Nanobody design against a VOC domain-containing protein

The starting design is a 113-residue nanobody (VHH) that meets its target, a VOC domain-containing protein, with all three CDR loops and part of its framework. Every structure and binding outcome here comes from calculation, not experiment.

Target sequence: MAFVRYLVFDVEKSVKFYTSLLGFELKKNFGRFAMITKDDLEIWVSGPETTGAMPMPNGDKPVPGGWNRIVVVVENINETVDRLKSEGVVFLNEVLSGVGGSQVLIEDPSGNPIEIFEWAKRS

Starting nanobody: DVQLVESGGGLVQPGGSLRLSCAASESIFSRGLAAWYRQGPGEQRELVAVILADGDTYYADSVKGRFTISRDNAKNMVYLLMSNLRPEDTAVYYCNRARRIPWGQGTQVTVSS

Residues are numbered sequentially along each chain, not by an antibody scheme. The binder's Leu47, Val50 and Tyr58 gather around Phe9, an aromatic residue in a target loop. In CDR2, Tyr58 also hydrogen-bonds to target Asp10, while Asp54 and Asp56 form salt bridges with Lys13 on a target helix. In CDR3, Arg97 and Arg100 pair with Glu107 on a target strand, and Arg99 and Arg100 lie along the target loop running from Val63 to Trp67. Leu33 in CDR1 rests on target Ser110, and framework Gln44 touches target Asp60.

Each mutant is made from, and compared with, the best design so far, called the parent. All replacements are in the binder.

1. Changing aspartate 54 to glutamine in CDR2 is predicted to diminish binding. In the parent, Asp54 forms a salt bridge with target Lys13. Glutamine can hydrogen-bond but carries no charge, so the loss of that pairing is the likely cost. The mutant cannot be placed reliably on the target, which leaves its new contacts unknown.

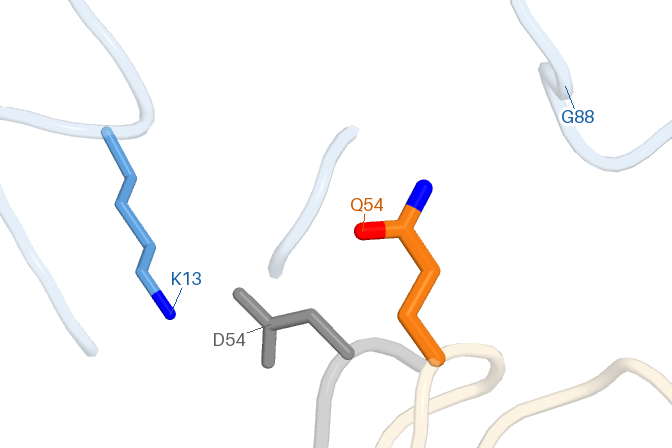
Aspartate 54 to glutamine near target Lys13 and Gly88, with the old side chain gray, the new one orange and target residues blue, as in all the close-ups. Each close-up shows one of several predicted models, with close polar atoms joined by dashes; only those that persist from model to model count as bonds in the text.

2. With aspartate 56 to tyrosine and tyrosine 58 to phenylalanine, both in CDR2, computed binding goes down. Removing Asp56 relieves a close approach to the like-charged target Asp10, but also gives up a salt bridge with Lys13. Phenylalanine keeps the ring that lay against target Phe9 and lacks the hydroxyl for bonding to Asp10. No dependable pose emerges, and either replacement could be responsible.

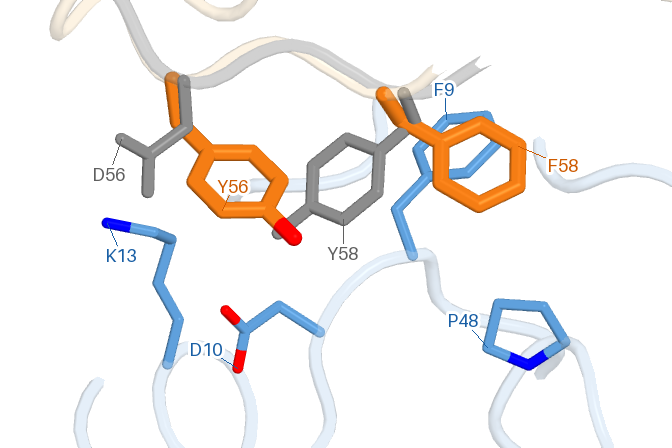
Aspartate 56 to tyrosine and tyrosine 58 to phenylalanine, with target Phe9, Asp10, Lys13 and Pro48.

3. This mutant pairs tyrosine 58 to phenylalanine with arginine 97 to asparagine in CDR3, and the modelled interaction gets weaker. Both replacements remove a partner for a target carboxylate: Tyr58 bonded to Asp10, and Arg97 formed a salt bridge with Glu107. The short, neutral asparagine is probably a poor substitute, but the pose is uncertain and the two effects cannot be separated.

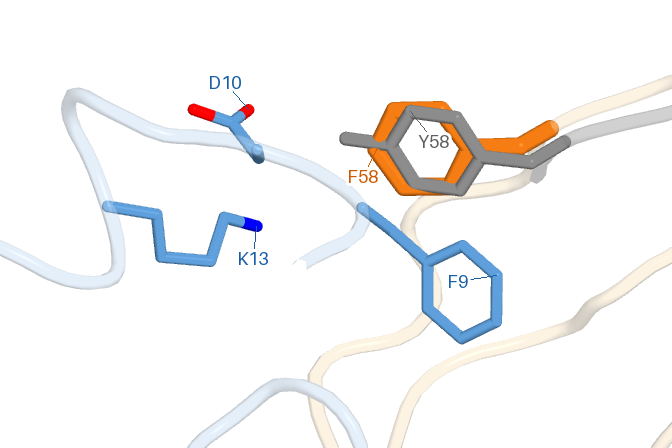
Tyrosine 58 to phenylalanine beside target Phe9, Asp10 and Lys13.

4. Computed binding goes down when the only replacement is tyrosine 58 to asparagine. Tyrosine both covers target Phe9 and reaches Asp10. Asparagine is polar, but may be too short to do either job, and the model settles on no clear placement.

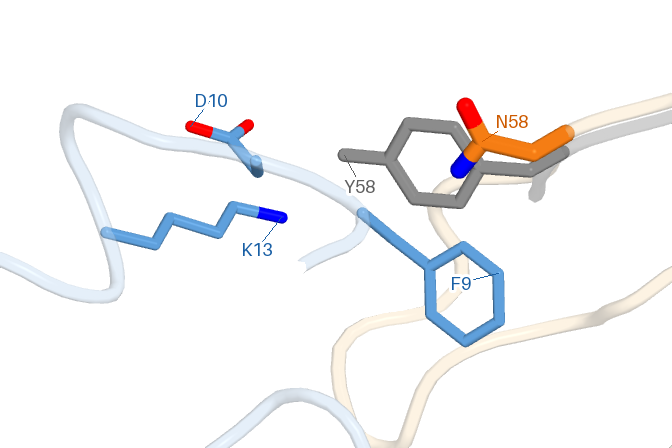
Tyrosine 58 to asparagine, shown with target Phe9, Asp10 and Lys13.

5. Tyrosine 58 to lysine is predicted to boost binding greatly. Lys58 keeps contact with target Phe9, lies against Asp10 and turns the former hydrogen bond into a salt bridge. A long hydrocarbon stem ending in a positive charge appears well suited to an aromatic residue with an acidic neighbour. The pose also shifts, so some of the gain may arise elsewhere. Binder Leu33 reaches target Phe9, Tyr37 takes over from Leu47 against target Val63, and Gln44 moves from target Asp60 to Pro55. Binder Asp56 no longer sits close to target Asp10. This mutant becomes the parent.

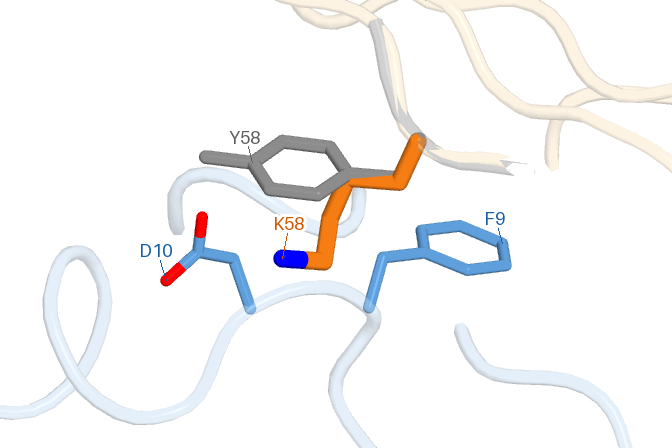
Tyrosine 58 to lysine at target Phe9 and Asp10, with the old binder laid onto the new pose.

6. The modelled interaction gets weaker with arginine 31 to isoleucine in CDR1 and alanine 98 to asparagine in CDR3. Arg31 lay against target Val90, which the shorter isoleucine only grazes. Asn98 keeps alanine's contact with target Gly65 and adds hydrogen bonds to the backbone of Ser110 and Gly111. These bonds bring no net benefit in a shifted pose, where binder Asp56 is again close to target Asp10. Binder Tyr37 also leaves target Val63, and Gln44 leaves target Pro55 and the backbone of Met56.

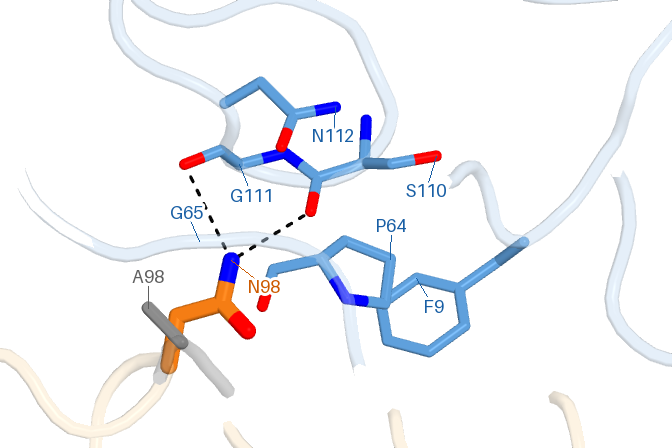
Alanine 98 to asparagine among target Phe9, Gly65, Ser110 and Gly111.

7. Arginine 99 to glutamine, together with arginine 100 to leucine, sends computed binding sharply down. In the parent, Arg99 pairs with target Asp60, touches Val63 and makes backbone hydrogen bonds with Pro64 and Gly65. Arg100 bonds to the backbone of target Gly65 and Gly111, rests on Trp67 and pairs with Glu107. The mutant loses both charges and has no trustworthy pose. Leucine cannot reproduce the polar side-chain contacts of Arg100, a plausible cause, although position 99 may contribute.

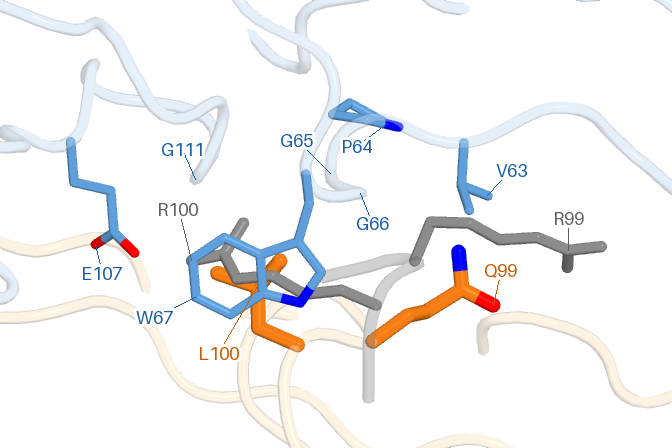
Arginine 99 to glutamine and arginine 100 to leucine, with target Val63 to Trp67, Glu107 and Gly111.

8. Combining arginine 31 to methionine with alanine 98 to leucine is predicted to diminish binding. Met31 retains little of the contact with target Val90, and Leu98 touches target Phe9 instead of Gly65. The pose shifts, again costing the framework contacts of Tyr37 and Gln44. A larger side chain at 98 may displace CDR3, but its effect is not separable from that of Met31.

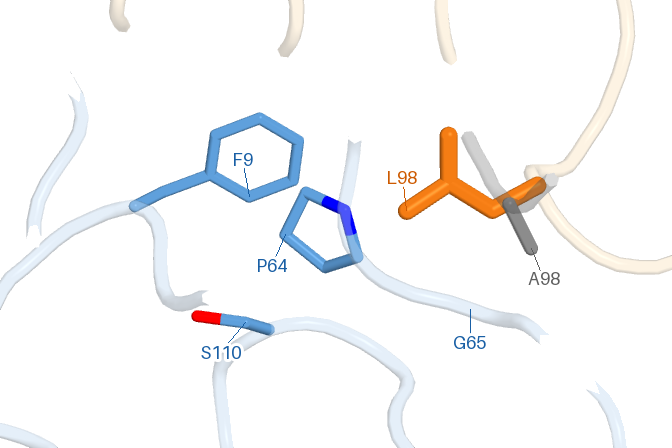
Alanine 98 to leucine near target Phe9, Pro64, Gly65 and Ser110.

9. Arginine 97 to isoleucine makes the modelled interaction much weaker. The salt bridge with target Glu107 disappears, and the branched, nonpolar isoleucine hardly reaches that residue. Some peripheral contacts change too, but the simplest reading is that Glu107 needs a long, positively charged partner here, even with binder Arg100 still present.

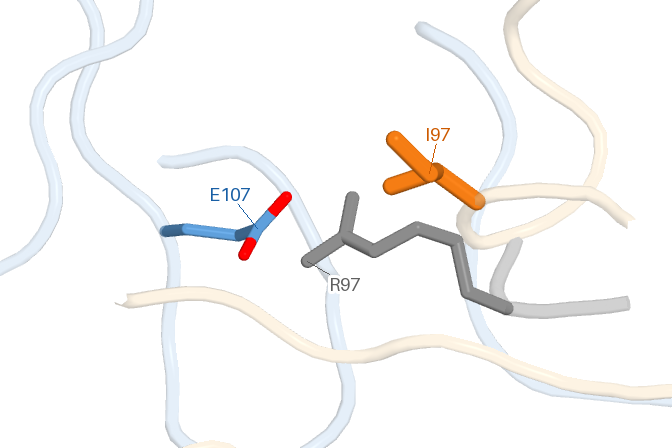
Arginine 97 to isoleucine opposite target Glu107.

10. Computed binding goes down steeply with alanine 98 to tryptophan, and no reliable pose is found. The parent's small methyl group sits directly against target Gly65. There is probably too little room for an indole ring where CDR3 runs so close to the target backbone.

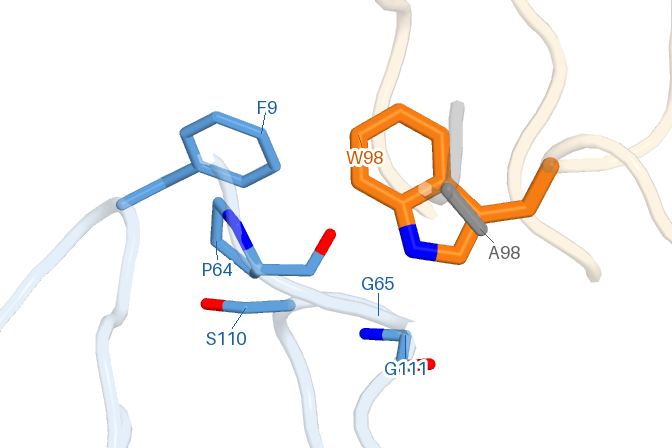
Alanine 98 to tryptophan with target Phe9, Pro64, Gly65, Ser110 and Gly111.

11. Leucine 33 to isoleucine in CDR1 and lysine 58 to arginine in CDR2 are together predicted to diminish binding. Ile33 keeps leucine's contacts with target Phe9 and Ser110 and adds Gly111. Arg58 still pairs with target Asp10, but loses contact with Phe9 and brings its charge close to Lys13, in a shifted pose. This suggests that the placement of the charge matters as well as its sign, though neither replacement is tested alone.

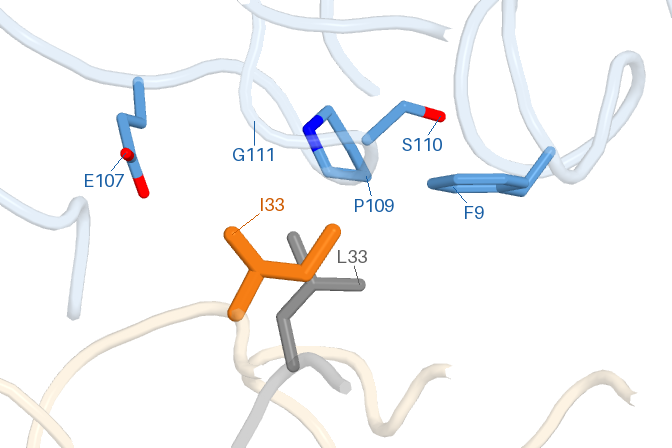
Leucine 33 to isoleucine beside target Phe9, Pro109, Ser110 and Gly111.

12. With arginine 31 to tryptophan, the modelled interaction gets weaker. The ring keeps the contact with target Val90 and extends to Leu92, which looks like a good hydrophobic match. However, the pose shifts, binder Tyr37 and Gln44 lose their contacts, and binder Asp56 approaches target Asp10. The local contacts alone do not explain the result.

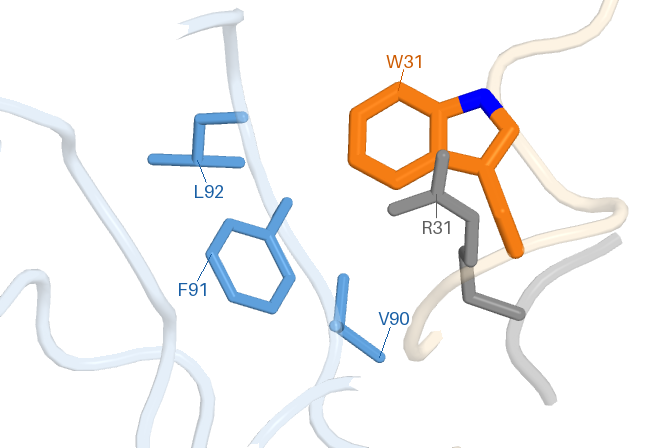
Arginine 31 to tryptophan against target Val90, Phe91 and Leu92.

13. A large drop in computed binding follows arginine 97 to histidine plus alanine 98 to tyrosine. Histidine is shorter than arginine and mostly neutral, so it is unlikely to maintain the salt bridge with target Glu107. Tyrosine puts a ring where alanine fitted against target Gly65. The pose is unresolved, and either replacement might suffice, given mutants 9 and 10.

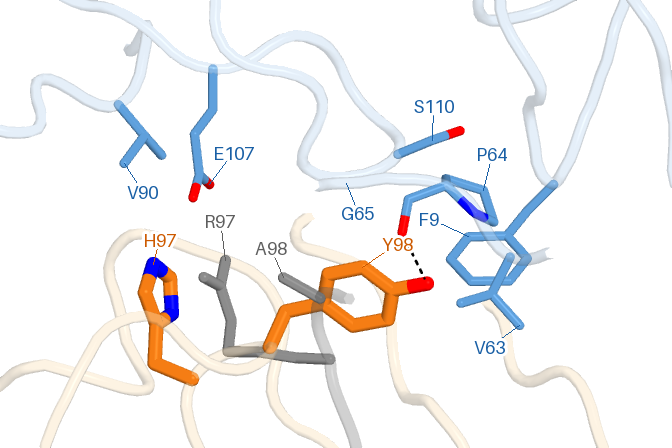
Arginine 97 to histidine and alanine 98 to tyrosine, with target Phe9, Gly65, Glu107 and Ser110.

14. Alanine 98 to glycine is predicted to diminish binding. Without the methyl group, the contact with target Gly65 goes and nothing lasting replaces it. Glycine may also make CDR3 more flexible. Since every mutant with a larger residue here also fares worse, alanine seems to be about the right size.

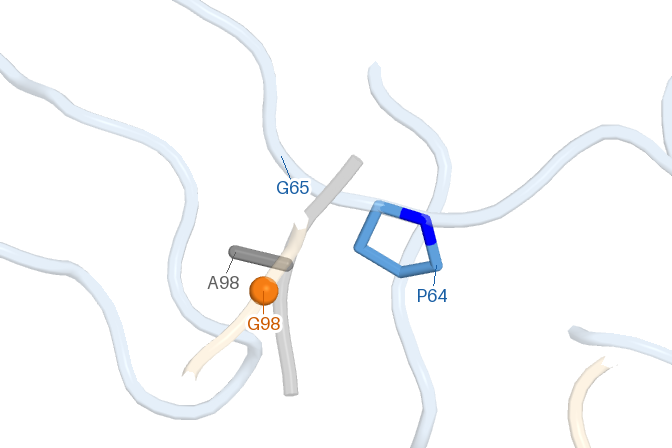
Alanine 98 to glycine next to target Pro64 and Gly65.

15. The modelled interaction gets far weaker with valine 50 to phenylalanine in CDR2. Val50 is one of the residues surrounding target Phe9. A second ring might seem to offer aromatic stacking, but it more likely takes up space that Phe9 needs. The mutant has no well-defined pose in which to check this.

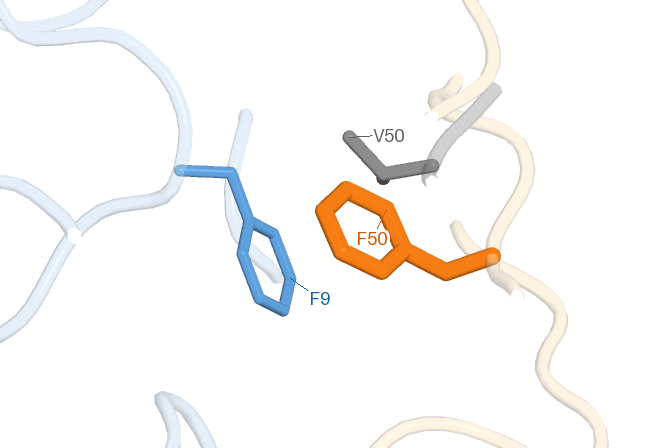
Valine 50 to phenylalanine facing target Phe9.

16. Computed binding goes up with arginine 99 to lysine and isoleucine 101 to glycine, both in CDR3. Lys99 stays against target Val63 but lacks arginine's salt bridge with Asp60 and the backbone bonds with Pro64 and Gly65. Position 101 makes no steady target contact before or after. Binder Leu47 regains target Val63, and Asp54 lies more closely against target Lys13. The Tyr37 and Gln44 contacts vanish and Asp56 nears target Asp10, as in several weaker mutants, so those changes are evidently not decisive. The contacts do not readily explain the gain. Glycine may let the loop settle differently, but neither replacement can be credited alone. Both are carried into the new parent.

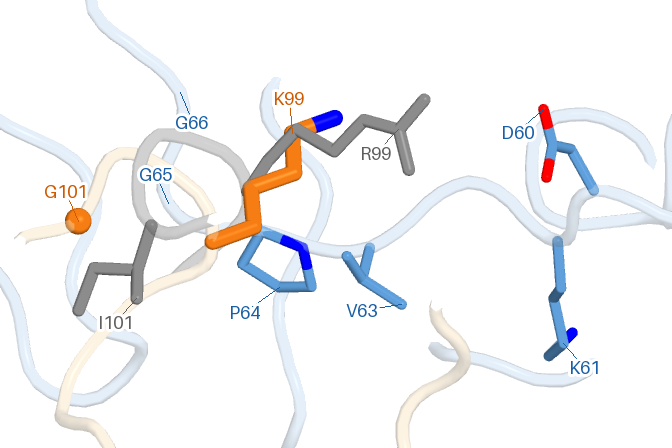
Arginine 99 to lysine and isoleucine 101 to glycine along target Asp60, Val63, Pro64 and Gly65.

17. Leucine 33 to tyrosine with arginine 100 to histidine is predicted to diminish binding severely. Leu33 rested on target Ser110, where a larger ring may not fit. Arg100 paired with target Glu107, lay against Gly66 and Trp67, and bonded to the backbone of Gly65, Gly66 and Gly111. Histidine probably lacks the reach and charge to do the same. With no credible pose, the loss cannot be assigned to one replacement.

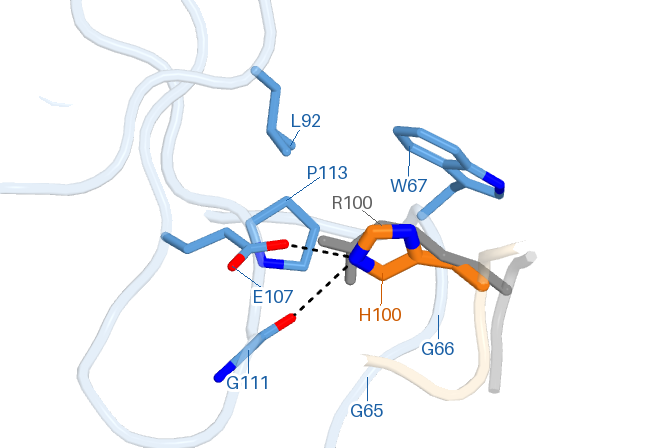
Arginine 100 to histidine among target Gly65, Gly66, Trp67, Glu107 and Gly111.

18. For leucine 52 to phenylalanine in CDR2 and lysine 99 to serine in CDR3, computed binding goes down. Phe52 keeps leucine's contact with target Phe9 and also reaches Asp10 and Lys13, while binder Asp54 sits less snugly against Lys13. Ser99 hydrogen-bonds to the backbone of target Pro64, but both it and Leu47 lose touch with Val63. Uncovering Val63 or crowding the charged patch could each account for the result.

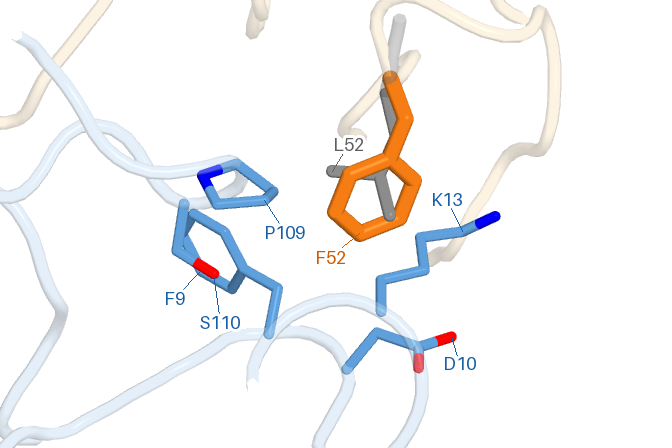
Leucine 52 to phenylalanine with target Phe9, Asp10 and Lys13.

The best design overall is mutant 16, which carries tyrosine 58 to lysine, arginine 99 to lysine and isoleucine 101 to glycine. It is predicted to bind far better than the starting design, and its modelled interface is moderately confident.

Final nanobody: DVQLVESGGGLVQPGGSLRLSCAASESIFSRGLAAWYRQGPGEQRELVAVILADGDTKYADSVKGRFTISRDNAKNMVYLLMSNLRPEDTAVYYCNRAKRGPWGQGTQVTVSS

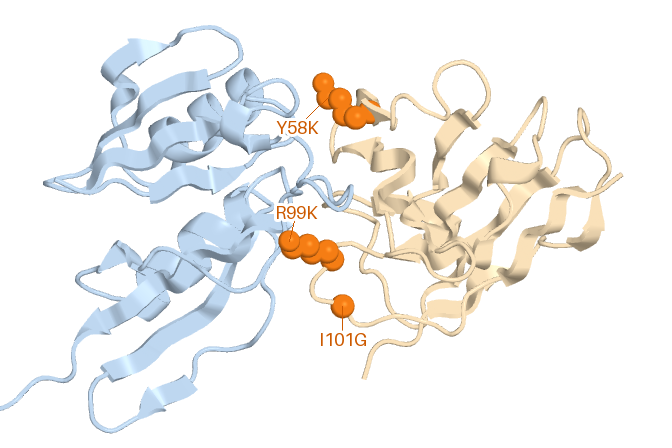
The final complex, with the target pale blue, the binder pale orange and the side chains that differ from the start as orange spheres.

The predictions favor a binder that surrounds target Phe9 with aliphatic side chains and matches the charges nearby. Leu47, Val50 and Leu52 provide the surround. Lysine at 58, the clearest single gain, touches Phe9 while pairing with target Asp10, and aspartates at 54 and 56 answer target Lys13. In CDR3, the predictions favor arginines at 97 and 100 for target Glu107, with Arg100 also bonding to the target backbone and resting on Trp67. They favor alanine at 98, and lysine at 99 against target Val63 in combination with glycine at 101. In CDR1, no mutant that replaces Arg31 or Leu33 improves on its parent.

The modelled results argue against removing the charges that face Lys13 and Glu107, placing bulky rings at 50 or 98, and putting a short neutral residue at 58. Added hydrophobic contact or extra hydrogen bonds are not enough in themselves, since several mutants gain them and still lose predicted binding.